Antibody Fv variants against a HicA family toxin

The target was an addiction module toxin of the HicA family.

Target sequence: MNRLPVISGKELCRTLEKIGYFIDHQTGSHIILRHESPPYRRLTVPDHKEIAKGTLRAIIRQAGLTVEEFKELLL

Starting Fv: VH: QVQLQESGAGLVKPSETLSLTCGVAGGSISGYVWSWIRQPPGKGLEWIGEILQGGVTHYNPSLKSRVTISVDTSKSQFSLKLSSVTAADTAVYYCARGELDDDRVGAFAYWGQGTLVTVSS VL: DIQMTQSPSILSASVGDRVTITCRASQSDIDSVAWYQQKPGKAPTLVIYDTSKLYSGVPSRFSGTESGTEFTLTISSLQPDDFATYYCQQGWDTPFTFGQGTKLEIK

Predicted complex (target, then binder):
């Protein structure tokens, strides 16, 4: 069976920081990231120990990444 | 119930730009993935690309330098422009809605009826 | 890009038959495969999503399964309304890609 790795919201944020996102603030259980370059994109990442697969795939797409690009960033 | 309807010119000259609009009725434009898919007559389906909130796009690499997808939230519309067309771009063009974050991610449950665009001199 | 190789191209069958259509993915470890039915002059309609889940309103004679890189659509007892063209589609990674289609014809 295929799958993305099981990761936390904090791990996801650290991975996205590699491509220019930074934590802007947190609202409850949601971490808000912004990209440092124009157009200064926002991402919302759940601060969960384990992000649901569908949510992770949605965040990857919202970050402008393919699944394969994201997996390479995790390495 | 969301309804999608393609509109635009059905005939485009070679080297010009194909331009289509999808009207979205019966639902919000925000919070979803908006896609274009095409089908040459008698042939299979080809995904063109998508636009997400915030203007994030993914385009089929086979087309990407020629494709622009955009959203006009004030008109509840999204659009396709395909530049420098040739006869190979003759197809029925569909707009479709995808889901952001449920188990239907990557599948298309809502389609427009399709519109034929012919590229001819 | 993930390629989906669909077979057969044409399938002739009779009402009541059990039919299967297969797609092979060019990469292992994918899921999120969808199946569509398309009748002439109409948009595709979703039959199966997430590899094996039946879309709302679709008859239970339709099912989807996977084994390794192969994905299968099965119609357990073919009905007259089922004669159409069927497409598989991987929704795992962009660009999303479709199989070449299977025209299911009355024998």
């Amino acid at each position: 069976m295929n799958r993305l790795p099981v990761i936390s919201g904090k791990e996801l944020c650290r991975t996205l920081e590699k491509i220019g996102y930074f934590i802007d603030h947190q609202t409850g259980s949601h971490i808000i990231l912004r990209h440092e370059s124009p157009p200064y994109r926002r991402l919302t990442v759940p601060d969960h120990k384990e992000i649901a697969k569908g949510t992770l795939r949605a965040i990857i797409r919202q970050a402008g990444l393919t699944v394969e690009e994201f997996k390479e960033l995790l390495l | 119930q969301v309804q999608l309807q393609e509109s635009g010119a059905g005939l485009v000259k070679p080297s010009e730009t194909l331009s289509l609009t999808c009207g979205v009725a019966g639902g919000s434009i925000s919070g979803y993935v908006w896609s274009w898919i095409r089908q040459p007559p008698g042939k299979g389906l080809e995904w063109i690309g998508e636009i997400l909130q915030g203007g994030v796009t993914h385009y089929n690499p086979s087309l990407k330098s020629r494709v622009t997808i955009s959203v006009d939230t004030s008109k509840s519309q999204f659009s396709l422009k395909l530049s420098s067309v040739t006869a190979a771009d003759t197809a029925v063009y569909y707009c479709a809605r995808g889901e952001l974050d449920d188990d239907r991610v990557g599948a298309f449950a809502y389609w427009g009826q399709g519109t034929l665009v012919t590229v001819s001199s | 890009d993930i390629q989906m190789t669909q077979s057969p191209s044409i399938l002739s069958a009779s009402v009541g038959d059990r039919v299967t259509i297969t797609c092979r993915a060019s990469q292992s470890d994918i899921d999120s495969v969808a199946w569509y039915q398309q009748k002439p002059g109409k948009a595709p309609t979703l039959v199966i999503y997430d590899t094996s889940k039946l879309y709302s309103g679709v008859p239970s004679r339709f099912s989807g399964t996977e084994s390794g890189t192969e994905f299968t659509l099965t119609i357990s007892s073919l009905q007259p309304d089922d004669f159409a063209t069927y497409y598989c589609q991987q929704g795992w990674d962009t660009p999303f890609t479709f199989g070449q289609g299977t025209k299911l014809e009355i024998k």

Every structure and outcome here came from a model's prediction, and none from an experiment.

1. The first round put glycine in place of VH Asp103 and valine in place of VL Ile30, numbering sequentially along each chain. The aspartate, in CDR-H3, had no lasting contact with the target, while the isoleucine, in CDR-L1, lay against target Asn2. For these two mutations, predicted binding to the target was higher, and the variant became the current lead. VL Val30 hydrogen-bonded through its backbone to target Arg3, and VL Ser28 bonded to the backbone of target Met1. The glycine found no steady partner, but nearby VH Val105 now rested on target Gly54 and Arg57. A more flexible CDR-H3 may have settled closer, although neither mutation could be credited alone.

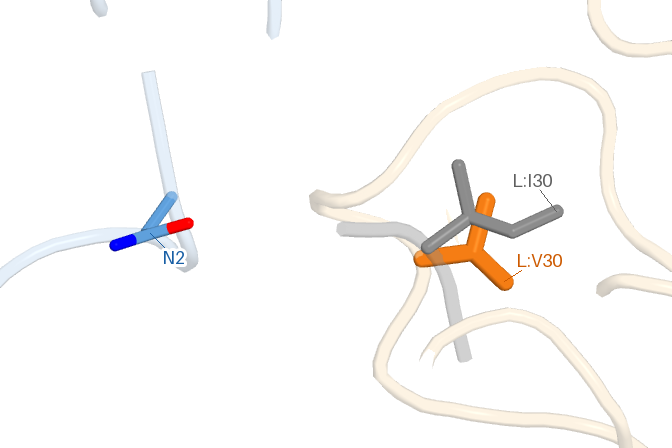
Valine in place of VL Ile30 near target Asn2, with the old side chain in gray, the new one in orange and the target in blue. The close-ups each come from a single predicted structure, whose polar contacts are dashed; a bond that most other predictions lack is treated as absent in the text.

2. Next came glutamate in place of VH Leu52, a CDR-H2 residue that sat against Arg61 and Gln62 on a target helix. Given this mutation, modelled binding dropped sharply, and the current lead was kept. The glutamate still touched target Gln62 but no longer Arg61, and the Fv shifted. Target Arg61 also lost its salt bridge with VH Glu50 and the hydrogen bond between its backbone and VH His58. An acid beside an arginine can look attractive, but the leucine had probably supplied a nonpolar surface that held these neighbours in register.

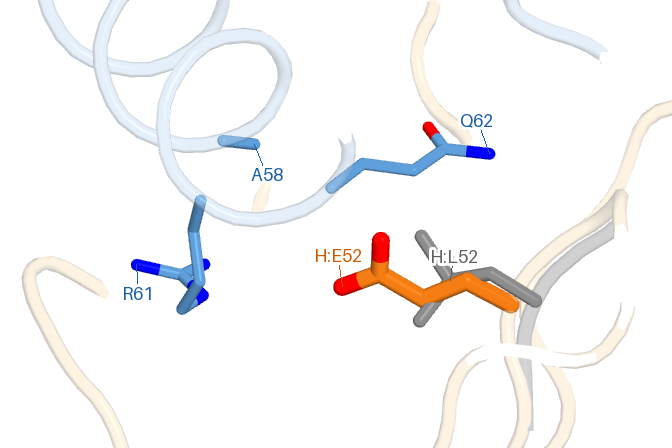
Glutamate in place of VH Leu52, with target Ala58, Arg61 and Gln62, and the old binder laid onto the new pose.

3. This round combined tyrosine in place of VH Leu52 with alanine in place of VH Leu100. The first leucine leaned on target Arg61 and Gln62, and the second, in CDR-H3, only grazed target Ala58. The binder with this pair was predicted to be a much weaker hit than the current lead and was set aside. It could not be placed on the target with confidence, so there were no new contacts to interpret. The ring may have been too bulky beside the helix, but the alanine could also have contributed.

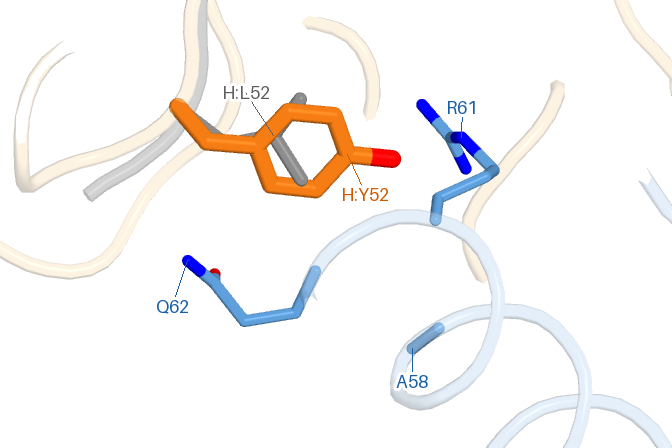
Tyrosine in place of VH Leu52, with target Ala58, Arg61 and Gln62, and the variant laid onto the earlier design's pose.

4. Arginine in place of VH Leu52 came together with glutamate in place of VL Val30. The leucine had contacted target Arg61 and Gln62, and the valine's backbone had bonded to target Arg3. The short version for this pair was much worse predicted binding, so neither mutation was kept. In a shifted pose, VL Glu30 formed salt bridges with target Arg3 and Lys53, while VH Arg52 bonded to the backbone of target Arg61 and touched Gly64. VH His58 lost those same contacts with Arg61 and Gly64. The long arginine may have displaced the histidine, at a cost the new salt bridges did not repay.

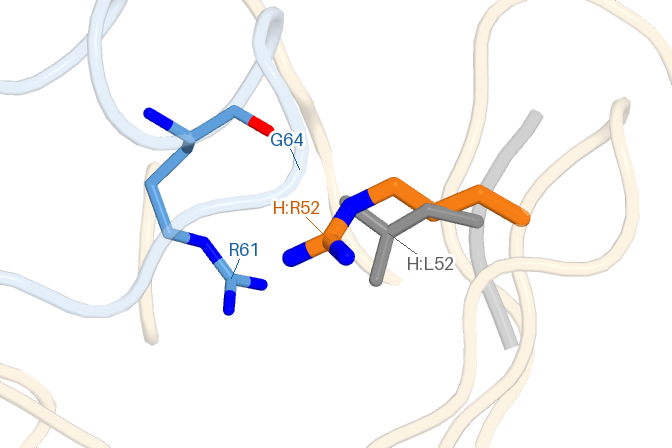
Arginine in place of VH Leu52, with target Arg61 and Gly64, and the old binder laid onto the new pose.

5. The next mutation was arginine in place of VL Ser32, a CDR-L1 residue that just brushed target Arg57. For this mutation, computed binding was far lower, and the serine stayed. The new side chain pressed against target Arg57, bringing positive charges together. VL Asp31 lost its salt bridge with target Lys53, VL Val30 its bond to target Arg3, and VH Val105 its contact with target Gly54. Repulsion and added bulk probably disturbed the surrounding interface.

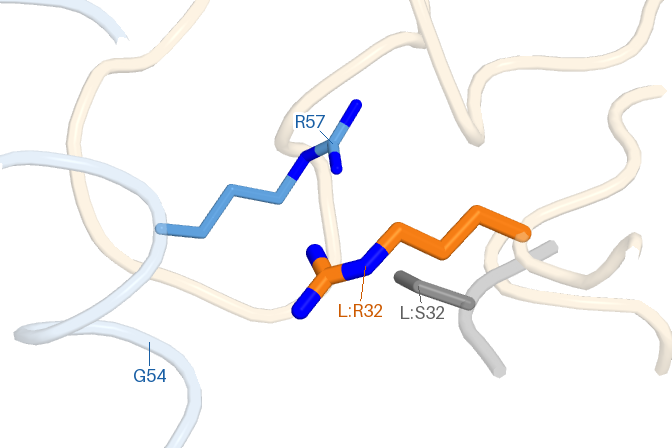
Arginine in place of VL Ser32, with target Gly54 and Arg57.

6. This round put tyrosine in place of VH Leu100 and glutamate in place of VL Asp31. The leucine hardly reached target Ala58, whereas the CDR-L1 aspartate formed salt bridges with target Arg3 and Lys53 and bonded to Lys53 through its own backbone. Given both mutations, expected binding dropped, and the current lead stood. VH Tyr100 hydrogen-bonded to target Gln62. VL Glu31 kept the bridge to target Lys53 and reached the backbone of Leu4, but gave up the bridge to Arg3. Elsewhere, VL Phe96 came away from target Arg61. Either larger side chain could have spoiled the fit, even with the charge conserved.

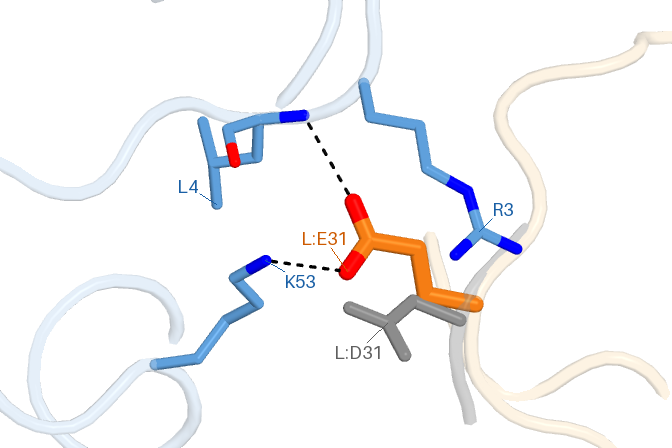
Glutamate in place of VL Asp31, with target Arg3, Leu4 and Lys53.

7. CDR-H3 then received methionine in place of VH Leu100 and leucine in place of VH Arg104. The old leucine skimmed target Ala58, and the arginine had no consistent partner on the target. The binder with these mutations was a stronger predicted hit than the current lead and replaced it. VH Met100 now packed against target Ala58, while VH Leu104 made no steady contact. Flexible, unbranched methionine plausibly fitted the alanine's small nonpolar surface better. Removing a positive charge near a site rich in arginine and lysine may also have helped, and the two effects were not separated.

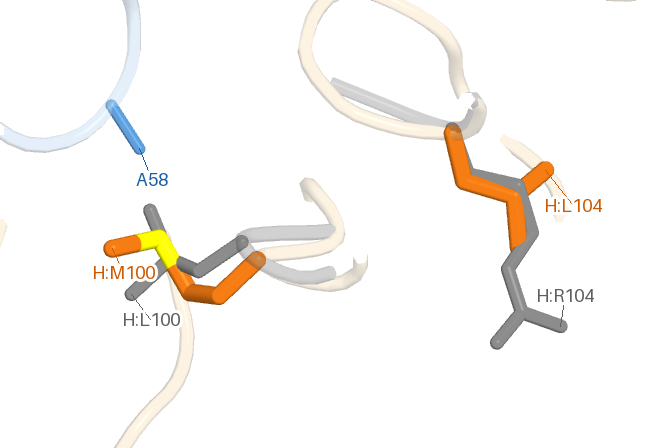
Methionine in place of VH Leu100 and leucine in place of VH Arg104, with target Ala58.

8. Tyrosine in place of VL Asp50 was paired with arginine in place of VL Asp93. The first aspartate, in CDR-L2, formed a salt bridge with target Lys53. The second, in CDR-L3, lay against target Thr66 and Val67 and bonded to the backbone of Val67 and Glu68. In short, the prediction was much worse binding, and both aspartates were retained. No reliable pose emerged to explain why. A reasonable guess was that the pair removed a charge partner for the lysine, along with an acceptor for the backbone amides exposed at the start of a target helix.

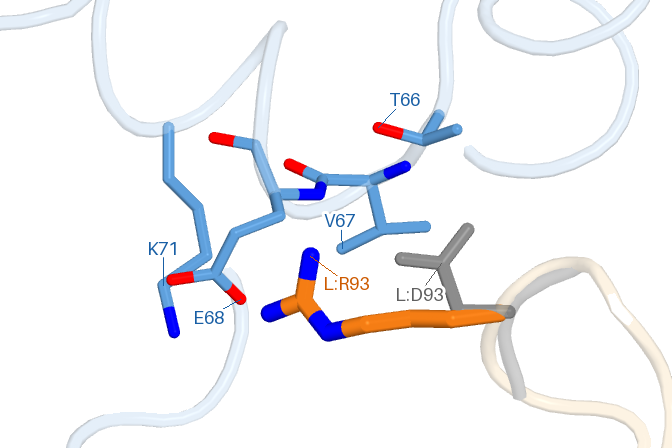
Arginine in place of VL Asp93, with target Thr66, Val67, Glu68 and Lys71, and the variant laid onto the earlier design's pose.

9. Next was tyrosine in place of VL Trp92, whose ring extended from CDR-L3 to meet target Leu4, Arg57 and Val67. For this mutation, modelled binding was higher, and the variant became the current lead. The tyrosine stayed against target Arg57 and Val67, left Leu4, and hydrogen-bonded to Lys71. Meanwhile, VL Asp31 lost its salt bridge with target Arg3. The gain belonged to this single mutation, perhaps because a smaller aromatic ring sat more comfortably here. The contacts alone did not show whether the new hydrogen bond mattered.

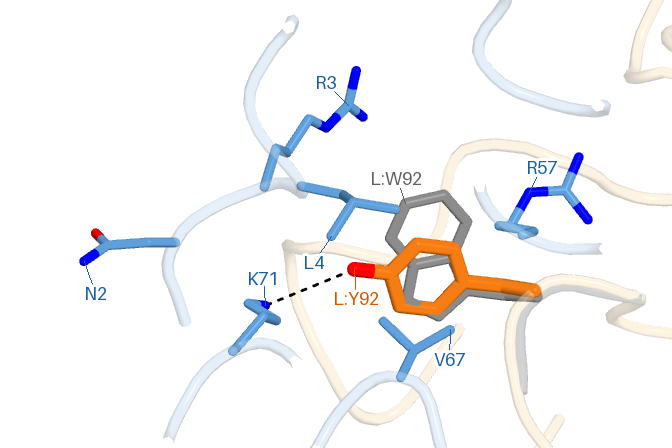
Tyrosine in place of VL Trp92, with target residues including Leu4, Arg57, Val67 and Lys71.

10. This round put glycine in place of VL Asp93 and arginine in place of VL Phe96, both in CDR-L3. The aspartate held the target backbone at Val67 and Glu68, though close to the latter's negative charge, and the phenylalanine rested on target Arg61. Given these mutations, predicted binding fell steeply, and the current lead remained. The variant's placement was too uncertain to read contacts from. Glycine had no side chain to accept the hydrogen bonds, and arginine would have put a like charge beside target Arg61, so either might have been responsible.

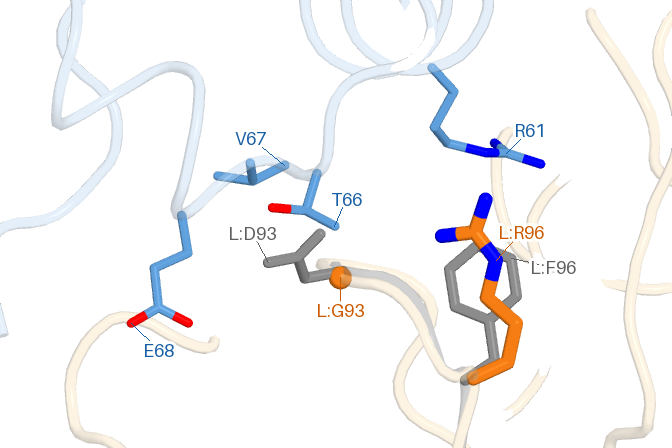
Glycine in place of VL Asp93 and arginine in place of VL Phe96, with target Arg61, Thr66, Val67 and Glu68, and the variant laid onto the earlier design's pose.

11. Then came phenylalanine in place of VL Tyr92, which touched target Arg57 and Val67 and hydrogen-bonded to Lys71. The binder with phenylalanine was predicted to be a comparable hit to the current lead, which kept its tyrosine. The new ring contacted target Leu4, Arg57 and Val67, with no bond to Lys71. The hydroxyl therefore seemed dispensable, suggesting that tyrosine's advantage over tryptophan lay mainly in ring size or shape.

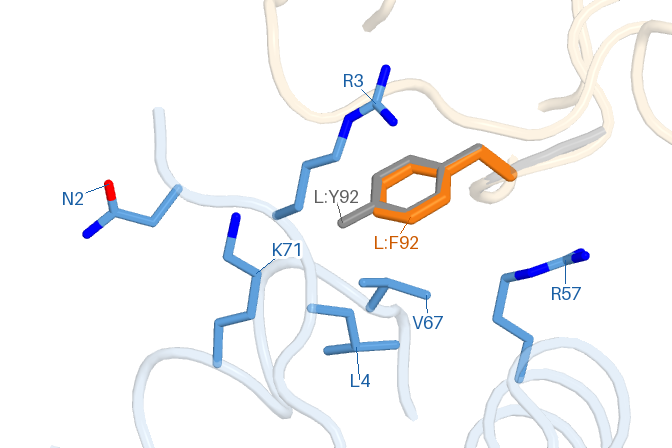
Phenylalanine in place of VL Tyr92, with target residues including Leu4, Arg57, Val67 and Lys71.

12. Arginine in place of VH His58 accompanied isoleucine in place of VL Val30. The CDR-H2 histidine bonded to the backbone of target Arg61 and nestled against Arg61, Gly64 and Leu65, while the valine by now only brushed target Arg3. The short version here was worse expected binding, and neither mutation went forward. VH Arg58 bonded to the target backbone at Arg61 and Leu65 but lost the packing against Gly64 and Leu65. VL Ile30 made a backbone hydrogen bond to target Arg3, and VL Asp93 lost its bond to target Glu68. The compact histidine may have fitted this loop better, although the pair also reversed a mutation from the first round.

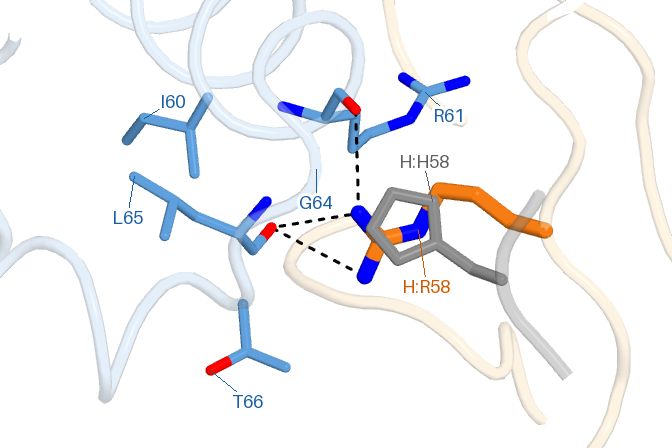
Arginine in place of VH His58, with target Ile60, Arg61, Gly64, Leu65 and Thr66.

13. The next mutation was aspartate in place of VH Glu50, the CDR-H2 residue that formed a salt bridge with target Arg61. For this mutation, computed binding was about steady, and the glutamate was retained. The shorter acid made the same salt bridge. The long arginine side chain could probably accommodate either reach.

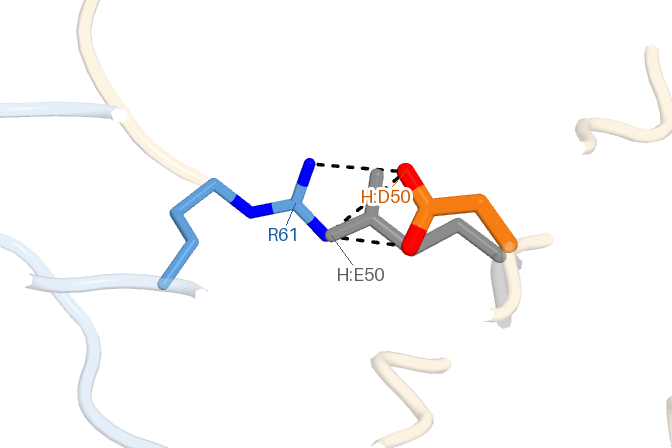
Aspartate in place of VH Glu50, with target Arg61.

14. This round joined tryptophan in place of VH Val56 with arginine in place of VL Asp93. The CDR-H2 valine touched target Arg41, and the aspartate sat by target Thr66, bonded to the backbone of Val67 and Glu68. Given the pair, modelled binding dropped, leaving the current lead unchanged. VH Trp56 reached target Pro39 as well as Arg41. VL Arg93 formed a salt bridge with target Glu68 but made no bonds to the backbone. In addition, VH His58 left target Gly64 and VH Met100 left target Ala58. The backbone bonds may have been worth more than the charge pairing, though the bulky tryptophan could have shared the blame.

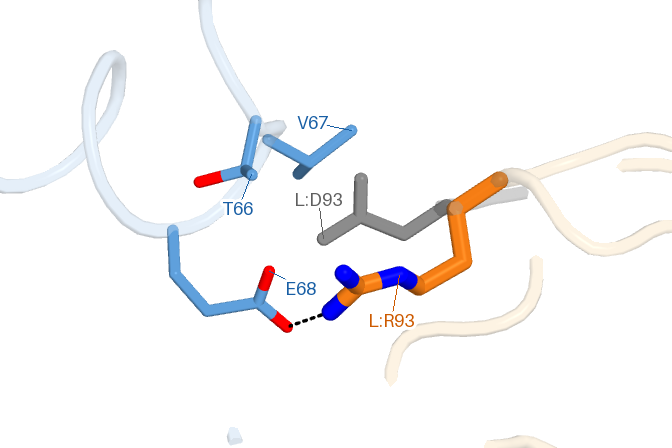
Arginine in place of VL Asp93, with target Thr66, Val67 and Glu68.

15. Asparagine in place of VH Asp102 came with tyrosine in place of VL Gln27. The CDR-H3 aspartate bonded to the backbone of target Gly54 and Thr55, and the CDR-L1 glutamine touched target Met1. The binder with both was a weaker predicted hit than the current lead and was not kept. VH Asn102 only skimmed target Gly54 and Thr55, while VL Tyr27 met target Glu68 and hydrogen-bonded to it. The backbones of VH Val105 and VL Gly91 lost their bonds to target Arg57. A charged acceptor probably suited the start of this helix better than a neutral amide, but the tyrosine's effect was not isolated.

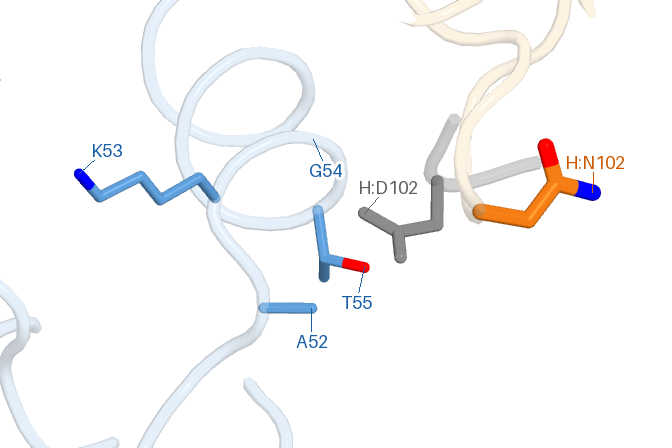
Asparagine in place of VH Asp102, with target Ala52, Lys53, Gly54 and Thr55.

The best design in the series was the one from round 9: VH: QVQLQESGAGLVKPSETLSLTCGVAGGSISGYVWSWIRQPPGKGLEWIGEILQGGVTHYNPSLKSRVTISVDTSKSQFSLKLSSVTAADTAVYYCARGEMDDGLVGAFAYWGQGTLVTVSS VL: DIQMTQSPSILSASVGDRVTITCRASQSDVDSVAWYQQKPGKAPTLVIYDTSKLYSGVPSRFSGTESGTEFTLTISSLQPDDFATYYCQQGYDTPFTFGQGTKLEIK

It differed from the start in carrying VH Met100, Gly103 and Leu104, and VL Val30 and Tyr92. Its predicted binding was far better than the start's, and its interface was modelled with confidence.

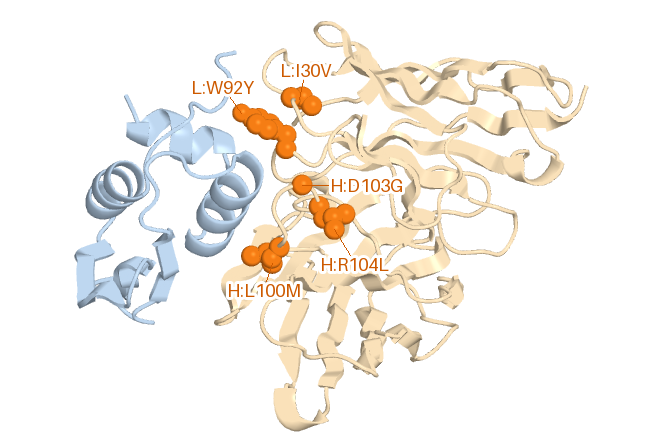
The whole final complex, with the target in pale blue, the binder in pale orange and the side chains that differ from the start as orange spheres.

Taken together, the predictions favored a close fit around target Arg57 and Arg61. At Arg61, that meant leucine at VH 52, either acid at VH 50, histidine at VH 58 and phenylalanine at VL 96. At Arg57, it meant a single aromatic ring at VL 92 and a small residue at VL 32, with backbone hydrogen bonds from VL Gly91 and VH Val105. Between the arginines, VH Met100 covered target Ala58. The favored designs also kept acids at VL 31 and VL 50 for target Lys53, and aspartates at VH 102 and VL 93 for the backbone where target helices began, although the evidence for these came from paired mutations.

The clearest things to avoid were glutamate at VH 52 and arginine at VL 32, and every variant that replaced VH Leu52 or VL Asp93 was predicted to bind worse. New salt bridges did not rescue variants that had lost established packing and backbone hydrogen bonds.